The target is a glutaredoxin from Halothiobacillus, possibly one domain of it: MSEQTGSSSDTSSDVPIVEVYLSAFCPYCHFAKRLLKEQGLEFSTISVDFHSDRRAEMEQRSGRETVPQIFIGQTHVGGYDDLSALVSSGKLPALLEKERTRPHIQPNVQPDVHE
The starting design is an antibody Fv, with each chain numbered sequentially from its first residue: VH: QVQLQQSGAELVKPGASVKLSCKASGYTSTNYTFYWVKQRPGQGLEWIGEIYLYNGNTNFNEKFKSKATLTVDKSSSTAYMQLSSLTSEDSAVYYCTRLYGSLYWGQGTLVTVSA VL: DIQMTQSPASLSVSVGETVTITCRASENIDNALAWYQQKQGKSPQLLVYAASKLLDGVPSRFSGSGSGTQYSLKINSLQSEDFGSYYCQHSILTPWTFGGGTKLEIK

Modelled complex:
């Protein structure tokens, strides 16, 4: 291939960014993380514990007050039940492909941990 | 200031029931998760169960599922735990907690079951 | 249910010493681990959450560490106000079980 696509730093950019707003005191948040790992997805976590700005951001982005809230690229998937339904319906690959071709839009606050 | 005020000490007879209360004040959020913890004198802490204010769903430690009933009153921001069929093993301090962005503990309610 | 094995059950130590308290979970809890301090006659107070995150206002002499099934709370240069009982608790799955506790006493 003669086209220069040449940034080796972009190797992992073939998958959309996955973000999870969560709490350490939240069983469904663990279920969501486990399910994402089972699908082979890397994700960043944004803890809302003791961070009112992060909770406000989650509420603004999702329209929801509960954790977890999961974003794949620009798509708000929802909470654990929504992620579980997405996986069991077989629609996750189509969403990943759709979001792979879209620009990433970062949240205002920094993620805590990439997993 | 967020505060959790628990009801006063209870002295009850075996076989009776008691209803403990936990009132949240100083906060206006509509979504609370309350959970309850038992501590017998000189012993550790046991998680009893939780109630989601948002939808009224409960999760219990199986040990307490037939012992405790959890309810909530949104209009007064008050969580309730009813303990039934009391025995001396139920003599303990009972704490409520509230989890929403921060973790708060009530002052505890002493329940003494005495014939 | 996930069991939390906390050790030691008690310690008698002097001000200025360094203390380490450990918790072992019966299965992976993925850093969903909190540490509490309880003074006699009072409710528990959160010190550390998510295994290693220190709650604002908790002195920096406290630190949490660990992963998987093995976790520790360390207190450097113990102060007189640090005596009391300490508990770990996981929050990965319900029920959220506590460790058996560690009573930290003045020598």
């Amino acid at each position: 291939m003669s086209e220069q696509t040449g940034s080796s730093s972009d190797t992992s950019s073939d998958v959309p960014i996955v973000e999870v707003y969560l709490s350490a005191f939240c069983p469904y948040c663990h279920f969501a993380k486990r399910l994402l790992k089972e699908q082979g997805l890397e994700f960043s976590t944004i803890s809302v514990d003791f961070h009112s700005d992060r909770r406000a951001e989650m509420e603004q982005r999702s329209g929801r007050e509960t954790v977890p809230q999961i974003f794949i690229g620009q798509t708000h998937v929802g909470g654990y039940d929504d992620l579980s339904a997405l996986v069991s319906s077989g629609k996750l690959p189509a969403l990943l492909e759709k979001e792979r071709t879209r620009p990433h839009i970062q949240p205002n606050v920094q993620p805590d941990v990439h997993e | 200031q967020v505060q959790l005020q628990q009801s006063g000490a209870e002295l009850v007879k075996p076989g009776a029931s008691v209803k403990l209360s936990c009132k949240a004040s100083g906060y206006t959020s509509t979504n609370y998760t309350f959970y309850w913890v038992k501590q017998r004198p000189g012993q550790g802490l046991e998680w009893i169960g939780e109630i989601y204010l948002y939808n009224g769903n409960t999760n219990f430690n199986e040990k307490f599922k037939s012992k405790a009933t959890l309810t909530v009153d949104k209009s007064s921001s008050t969580a309730y735990m009813q303990l039934s069929s009391l025995t001396s093993e139920d003599s303990a301090v009972y704490y409520c907690t509230r989890l929403y962005g921060s973790l708060y503990w009530g002052q505890g309610t002493l329940v003494t079951v005495s014939a | 249910d996930i069991q939390m094995t906390q050790s030691p059950a008690s310690l008698s130590v002097s001000v200025g010493e360094t203390v380490t308290i450990t918790c072992r979970a019966s299965e992976n809890i993925d850093n969903a681990l909190a540490w509490y301090q309880q003074k006699q006659g009072k409710s528990p107070q959160l010190l550390v959450y998510a295994a290693s995150k220190l709650l604002d206002g908790v002195p920096s002499r406290f630190s949490g560490s660990g992963s998987g099934t093995q976790y520790s709370l360390k207190i450097n240069s113990l102060q007189s106000e640090d005596f009391g009982s300490y508990y770990c608790q996981h929050s990965i799955l319900t029920p959220w079980t506590f460790g058996g506790g560690t009573k930290l006493e003045i020598k």
The structures and binding effects below are all computed, not measured, so experiments could tell a different story.

The first round tested heavy Leu99Asn against the starting design, which served as the first running best. Leu99 sits in CDR-H3, where its greasy side chain packed against the target's Phe25. The mutation is expected to hurt binding badly, so Leu99 stayed. The model could not place Asn99 with confidence, which leaves no new contacts to describe. A likely reason is that a polar amide is a poor replacement for a hydrophobic side chain beside a phenylalanine.

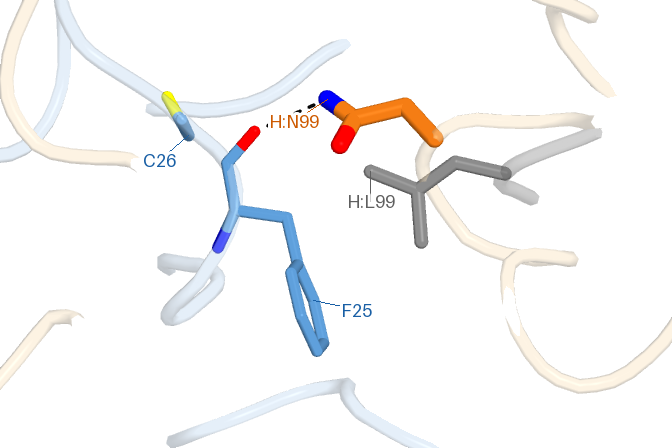
Heavy Leu99Asn near the target's Phe25 and Cys26, with the old side chain in gray, the new one in orange and the target's residues in blue. These views use one predicted model apiece and draw its polar contacts as dashes; only those that persist from model to model count as bonds in the text.

The second round turned to the light chain with Trp96Lys. Trp96, in CDR-L3, packed on the target's Phe25 and Pro27. Against the running best, the lysine comes out far behind in the prediction, and the tryptophan was kept. No trustworthy position emerged for Lys96, so the contacts do not explain the result. The swap removes a broad aromatic surface and adds a positive charge, but nothing here shows which of these mattered, if either did.

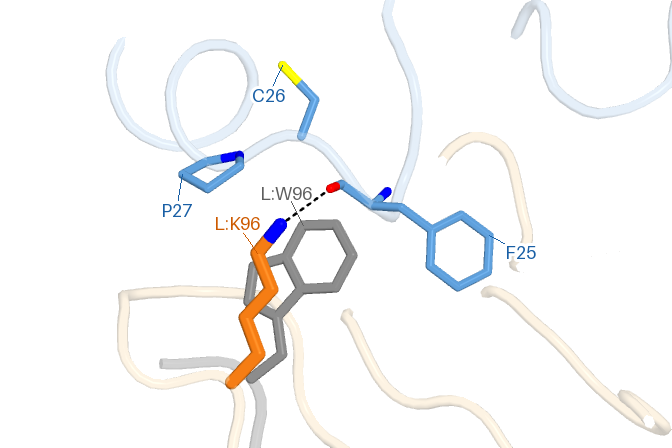
Light Trp96Lys beside the target's Phe25, Cys26 and Pro27.

Round three combined heavy Gly101Met/light Ile92His. Gly101, in CDR-H3, joined its backbone to that of the target's Phe50 through a hydrogen bond, while Ile92, in CDR-L3, packed on the target's His30. The pair is predicted to impair binding severely, and the running best did not change. Neither new side chain was placed reliably. Methionine adds bulk where glycine had no side chain, which may have disturbed the backbone contact, but the two mutations were never separated and the histidine may share the blame.

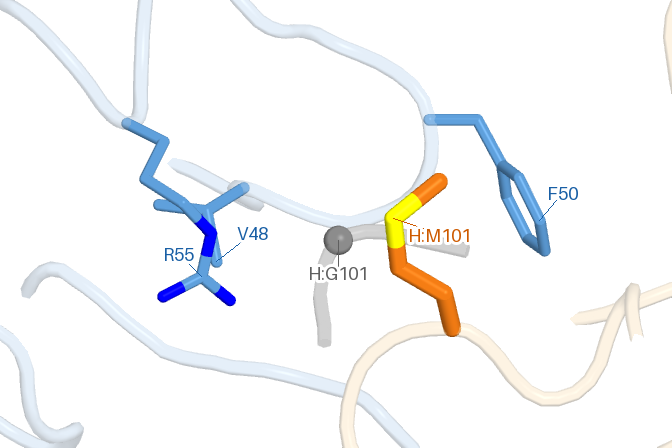
Heavy Gly101Met laid onto the earlier design's pose, with the target's Val48, Phe50 and Arg55.

In round four, light Leu93Asn was tried alone. Leu93 lies in CDR-L3 and packed on the target's Phe31. The mutation is expected to hurt, by a plain margin though not as heavily as those before it, so Leu93 remained. The pose of Asn93 was too uncertain to read. Asparagine is smaller and more polar than leucine, so it probably offered Phe31 less hydrophobic surface.

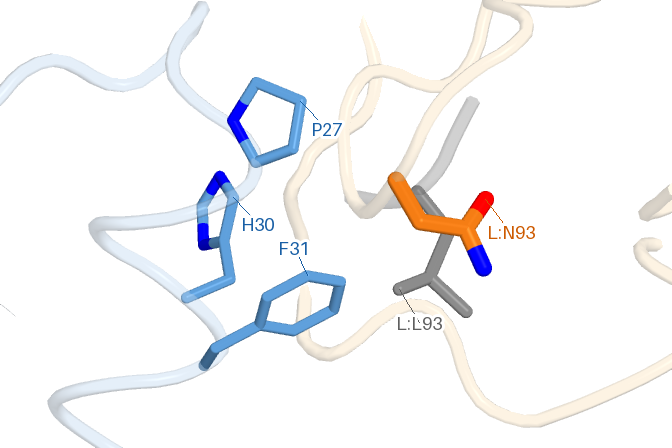
Light Leu93Asn with the target's Pro27, His30 and Phe31.

Round five paired heavy Leu103Ala/light Ile92Val. Leu103, in CDR-H3, made only slight contact with the target's Phe25 and Phe50; Ile92 packed on His30. Together the mutations come out far behind in the prediction, and neither was carried forward. The model gave no dependable placement for either. Both changes trim hydrophobic side chains, so lost surface is a plausible cause, though the round cannot say at which position.

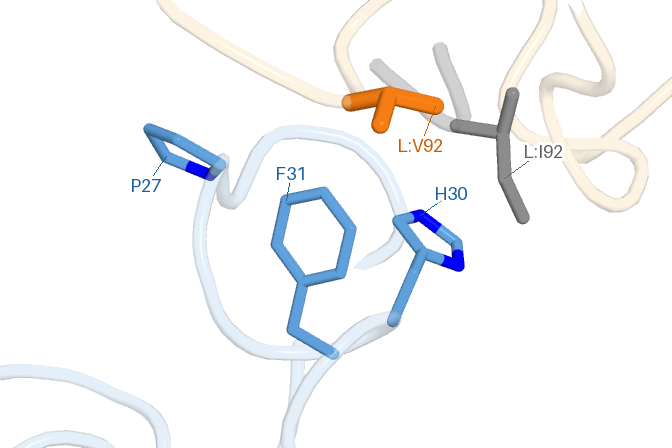
Light Ile92Val with the target's Pro27, His30 and Phe31.

Round six brought back the asparagine with a neighbor, as light Leu93Asn/Thr94Tyr. Leu93 packed on Phe31, while Thr94, also in CDR-L3, only grazed the target's Pro27. This pair is predicted to improve binding plainly, and it became the running best. Asn93 now packed on Phe31, and Tyr94 packed on Pro27 and the target's Tyr28. Since Leu93Asn alone had come out behind on the same parent, the gain appears to depend on Tyr94, whose aromatic ring offers far more surface than threonine.

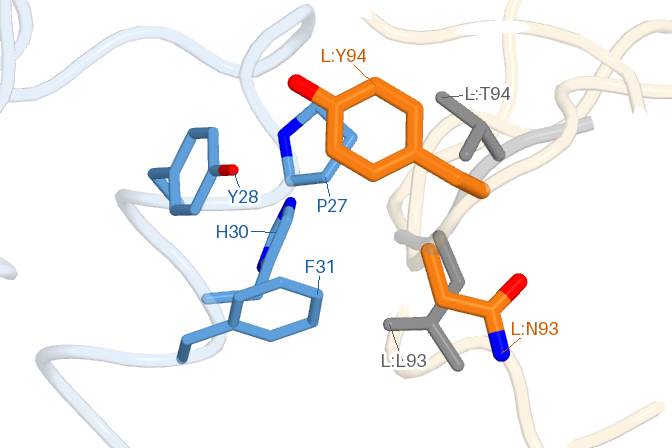
Light Leu93Asn/Thr94Tyr with the target's Pro27, Tyr28, His30 and Phe31.

The seventh round changed two aromatic residues of CDR-L3 at once, with light Tyr94Arg/Trp96Glu. In the running best, Tyr94 covered Pro27 and Tyr28, and Trp96 covered Phe25 and Pro27. The double mutation is expected to hurt binding greatly, so both aromatics were retained. Neither charged side chain settled into a believable pose. Replacing two rings with charges probably cost hydrophobic contact, but the round does not divide the loss between them.

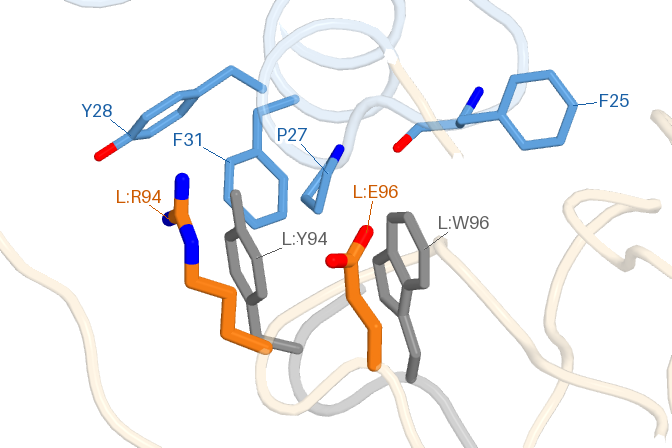
Light Tyr94Arg/Trp96Glu with the target's Phe25, Pro27, Tyr28 and Phe31.

Round eight examined one of those positions by itself, through light Tyr94Ala. The tyrosine's contacts were again Pro27 and Tyr28. Alanine comes out far behind the running best in the prediction, and Tyr94 stayed. Ala94 could not be located with confidence. Alanine has no ring and little surface, so the loss of aromatic packing is the simplest explanation.

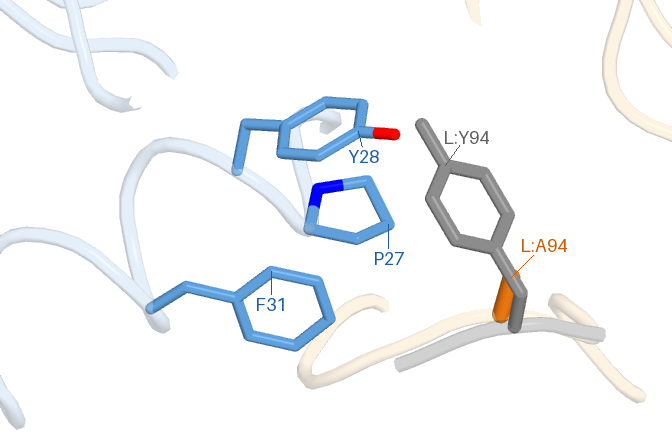
Light Tyr94Ala laid onto the earlier design's pose, with the target's Pro27, Tyr28 and Phe31.

Round nine moved to the heavy chain with Asn31Gly/Tyr52Phe. Asn31, in CDR-H1, packed on the target's Glu65; Tyr52, in CDR-H2, had no lasting contact with the target. The pair is predicted to improve binding by a plain margin, and both mutations entered the running best. Gly31 now formed a hydrogen bond to Glu65 through its backbone, and Phe52 packed on Tyr28. Contact between two aromatic residues may have helped, but the mutations came together and neither can be given the credit.

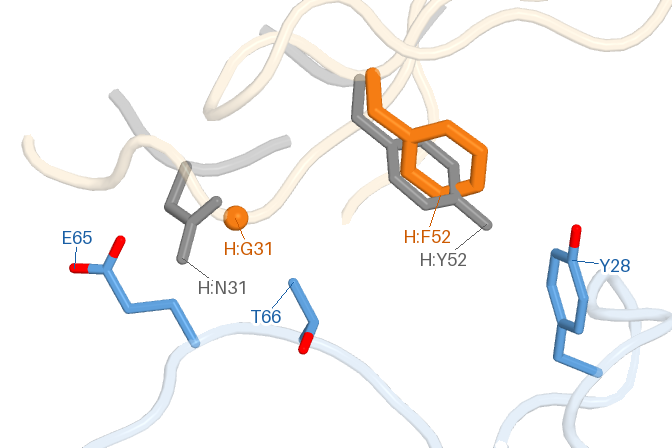
Heavy Asn31Gly/Tyr52Phe with the target's Tyr28, Glu65 and Thr66.

In round ten, heavy Tyr54Arg altered another CDR-H2 residue that had no steady contact with the target. It is predicted to leave binding about where it was, so the running best was not replaced. Arg54 made only a passing contact with the target's Thr66. With so little touched before or after, a neutral outcome is unsurprising.

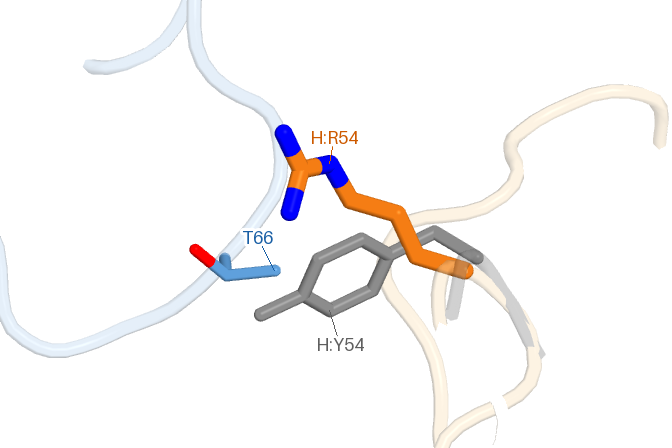
Heavy Tyr54Arg near the target's Thr66.

Round eleven tried heavy Gly31Asn/Tyr100Gly, restoring the original residue at position 31. Gly31 held its backbone hydrogen bond to Glu65, while Tyr100, in CDR-H3, packed on the target's Arg55 and Glu65 and hydrogen-bonded to Glu59. The combination is expected to hurt, and the running best kept Gly31 and Tyr100. Asn31 preserved the backbone hydrogen bond and also packed on Glu65 and Thr66, whereas Gly100 retained only a faint contact with Arg55. The missing tyrosine side chain is therefore the likelier cause, though the round does not prove it.

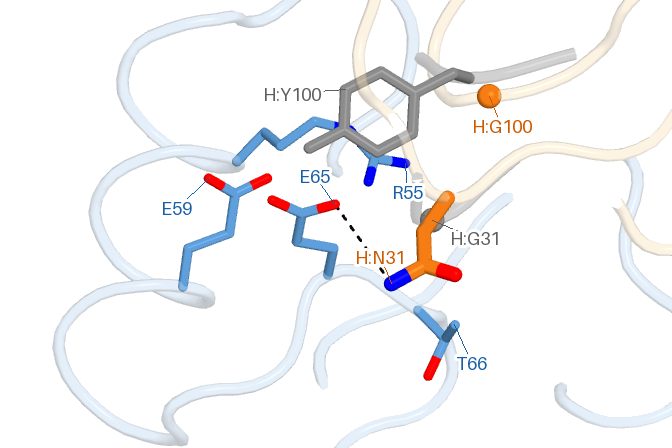
Heavy Gly31Asn/Tyr100Gly with the target's Arg55, Glu59, Glu65 and Thr66.

The twelfth round joined light Ser91Ala/Asn93Lys, both in CDR-L3. Ser91 packed on Phe25 and its side chain hydrogen-bonded to the backbone of the target's Ala24; Asn93 packed on Phe31. The pair comes out far behind in the prediction and was dropped. The model was unsure where either replacement sat. Alanine cannot make the side-chain hydrogen bond that serine made, and lysine brings a charge next to Phe31, but their separate effects remain unknown.

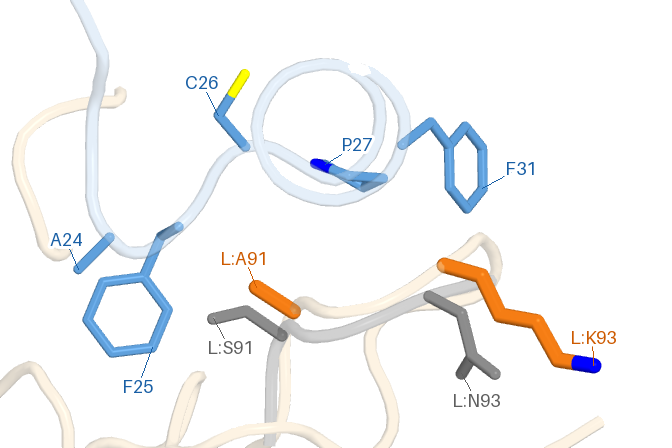
Light Ser91Ala/Asn93Lys with the target's Ala24, Phe25, Cys26, Pro27 and Phe31.

Round thirteen tested light Tyr94Arg without a partner. Tyr94 still rested on Pro27 and Tyr28. Arginine is predicted to impair binding severely, and the running best held. Arg94 had no reliable pose. Like alanine, arginine lacks an aromatic ring, so its length evidently did not make up for what the tyrosine supplied.

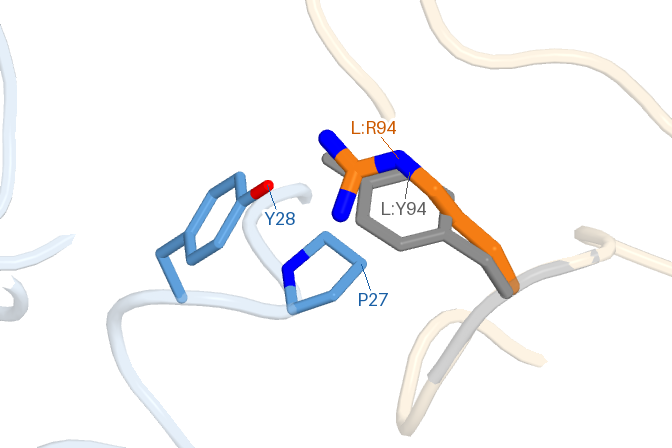
Light Tyr94Arg laid onto the earlier design's pose, with the target's Pro27 and Tyr28.

Round fourteen paired heavy Tyr54Pro/light Tyr49Gln. Tyr54 had no steady contact, but Tyr49, a framework residue, packed on Phe25, Asp49 and Phe50 of the target. The mutations are expected to hurt binding, by a plain margin, and were not kept. Pro54 brushed Glu65, and Gln49 still packed on the same three residues. Elsewhere, heavy Phe52 gained packing on Thr66 and light Ala34 on Phe25, while heavy Gly31 lost its backbone hydrogen bond to Glu65. That loss, or the absence of an aromatic ring at light 49, may have contributed; the contacts do not settle it.

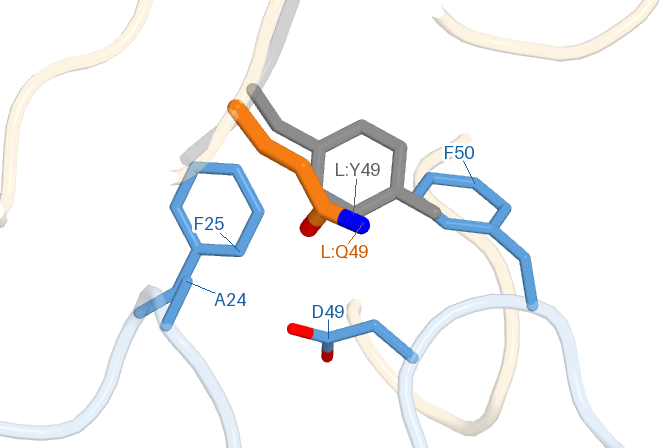
Light Tyr49Gln with the target's Ala24, Phe25, Asp49 and Phe50.

Round fifteen combined heavy Ser29Asn/light Ala34Trp. Ser29, in CDR-H1, hydrogen-bonded to Glu65, and Ala34, in CDR-L1, lightly touched Phe25. The pair comes out behind in the prediction, so the running best was unchanged. Asn29 hydrogen-bonded to Glu59 and packed on Glu65, while Trp34 packed on Ala24 and Phe25. These contacts look at least as rich as the old ones and do not explain the poorer result.

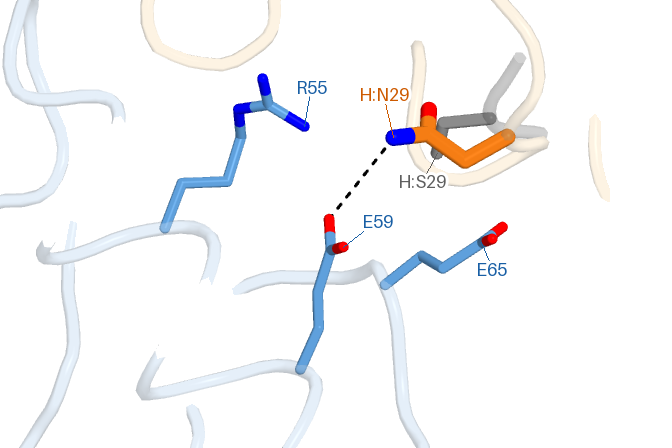
Heavy Ser29Asn with the target's Arg55, Glu59 and Glu65.

Round sixteen returned to light Trp96Lys, now in a design carrying heavy Gly31 and Phe52 and light Asn93 and Tyr94. Trp96 packed on Phe25 and Pro27, as before. This time the mutation is predicted to improve binding by a large margin, and it joined the running best. The side chain of Lys96 hydrogen-bonded to the backbone of Phe25 and packed on Pro27, and heavy Leu103 gained packing on Phe25. Two hydrogen bonds disappeared: heavy Gly31 to Glu65, and light Ser91 to the backbone of Ala24. Lysine's long, polar-tipped side chain may suit this spot by combining packing with a hydrogen bond. Why it fared so differently in the starting design is not clear, although the surrounding residues had changed.

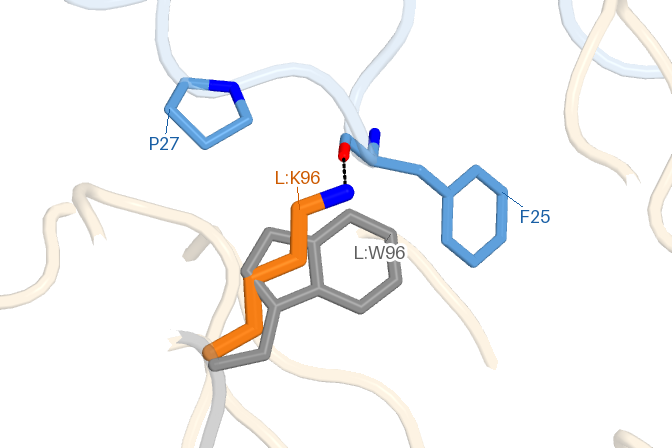
Light Trp96Lys with the target's Phe25 and Pro27.

The overall best is the round-sixteen design, which carries heavy Asn31Gly/Tyr52Phe and light Leu93Asn/Thr94Tyr/Trp96Lys and is predicted to bind far better than the start: VH: QVQLQQSGAELVKPGASVKLSCKASGYTSTGYTFYWVKQRPGQGLEWIGEIFLYNGNTNFNEKFKSKATLTVDKSSSTAYMQLSSLTSEDSAVYYCTRLYGSLYWGQGTLVTVSA VL: DIQMTQSPASLSVSVGETVTITCRASENIDNALAWYQQKQGKSPQLLVYAASKLLDGVPSRFSGSGSGTQYSLKINSLQSEDFGSYYCQHSINYPKTFGGGTKLEIK

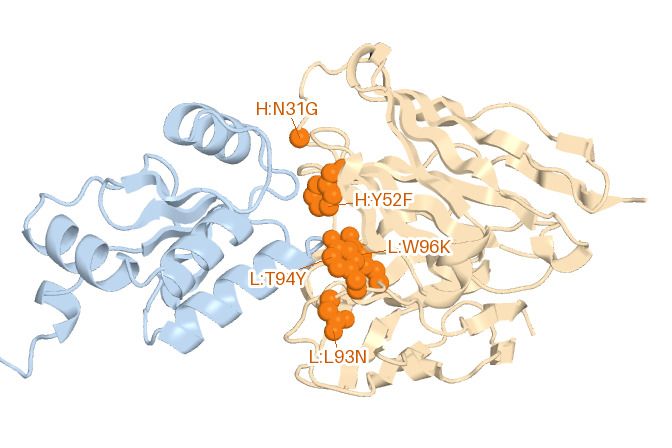
The whole final complex, with the target in pale blue, the binder in pale orange and the side chains that differ from the start as orange spheres.

For this target, the predictions favor a binder that covers the hydrophobic patch around Phe25, Pro27, Tyr28, Phe31 and Phe50 and meets the polar residues at its edge. The clearest single-position lessons are heavy 99, where leucine was favored over asparagine beside Phe25, and light 94, where tyrosine on Pro27 and Tyr28 was favored over both alanine and arginine. Light 96 depends on its surroundings: lysine was favored only once the other four mutations were in place, and should not be assumed to work without them. At light 93, asparagine looked useful only alongside Tyr94.

Other advice is less certain because mutations were paired. It seems prudent to keep heavy Tyr100 near Arg55 and Glu59, heavy Gly101 for its backbone hydrogen bond to Phe50, light Ile92 on His30, and light Tyr49 against Phe25 and Phe50. Phenylalanine at heavy 52 and glycine at heavy 31 were favored as a pair. Heavy 54 tolerated arginine but offered little to gain. What the predictions argue against most strongly is giving up the leucine at heavy 99 or the aromatic ring at light 94; beyond that, extra contacts alone, as with the tryptophan at light 34, were no assurance of a better prediction.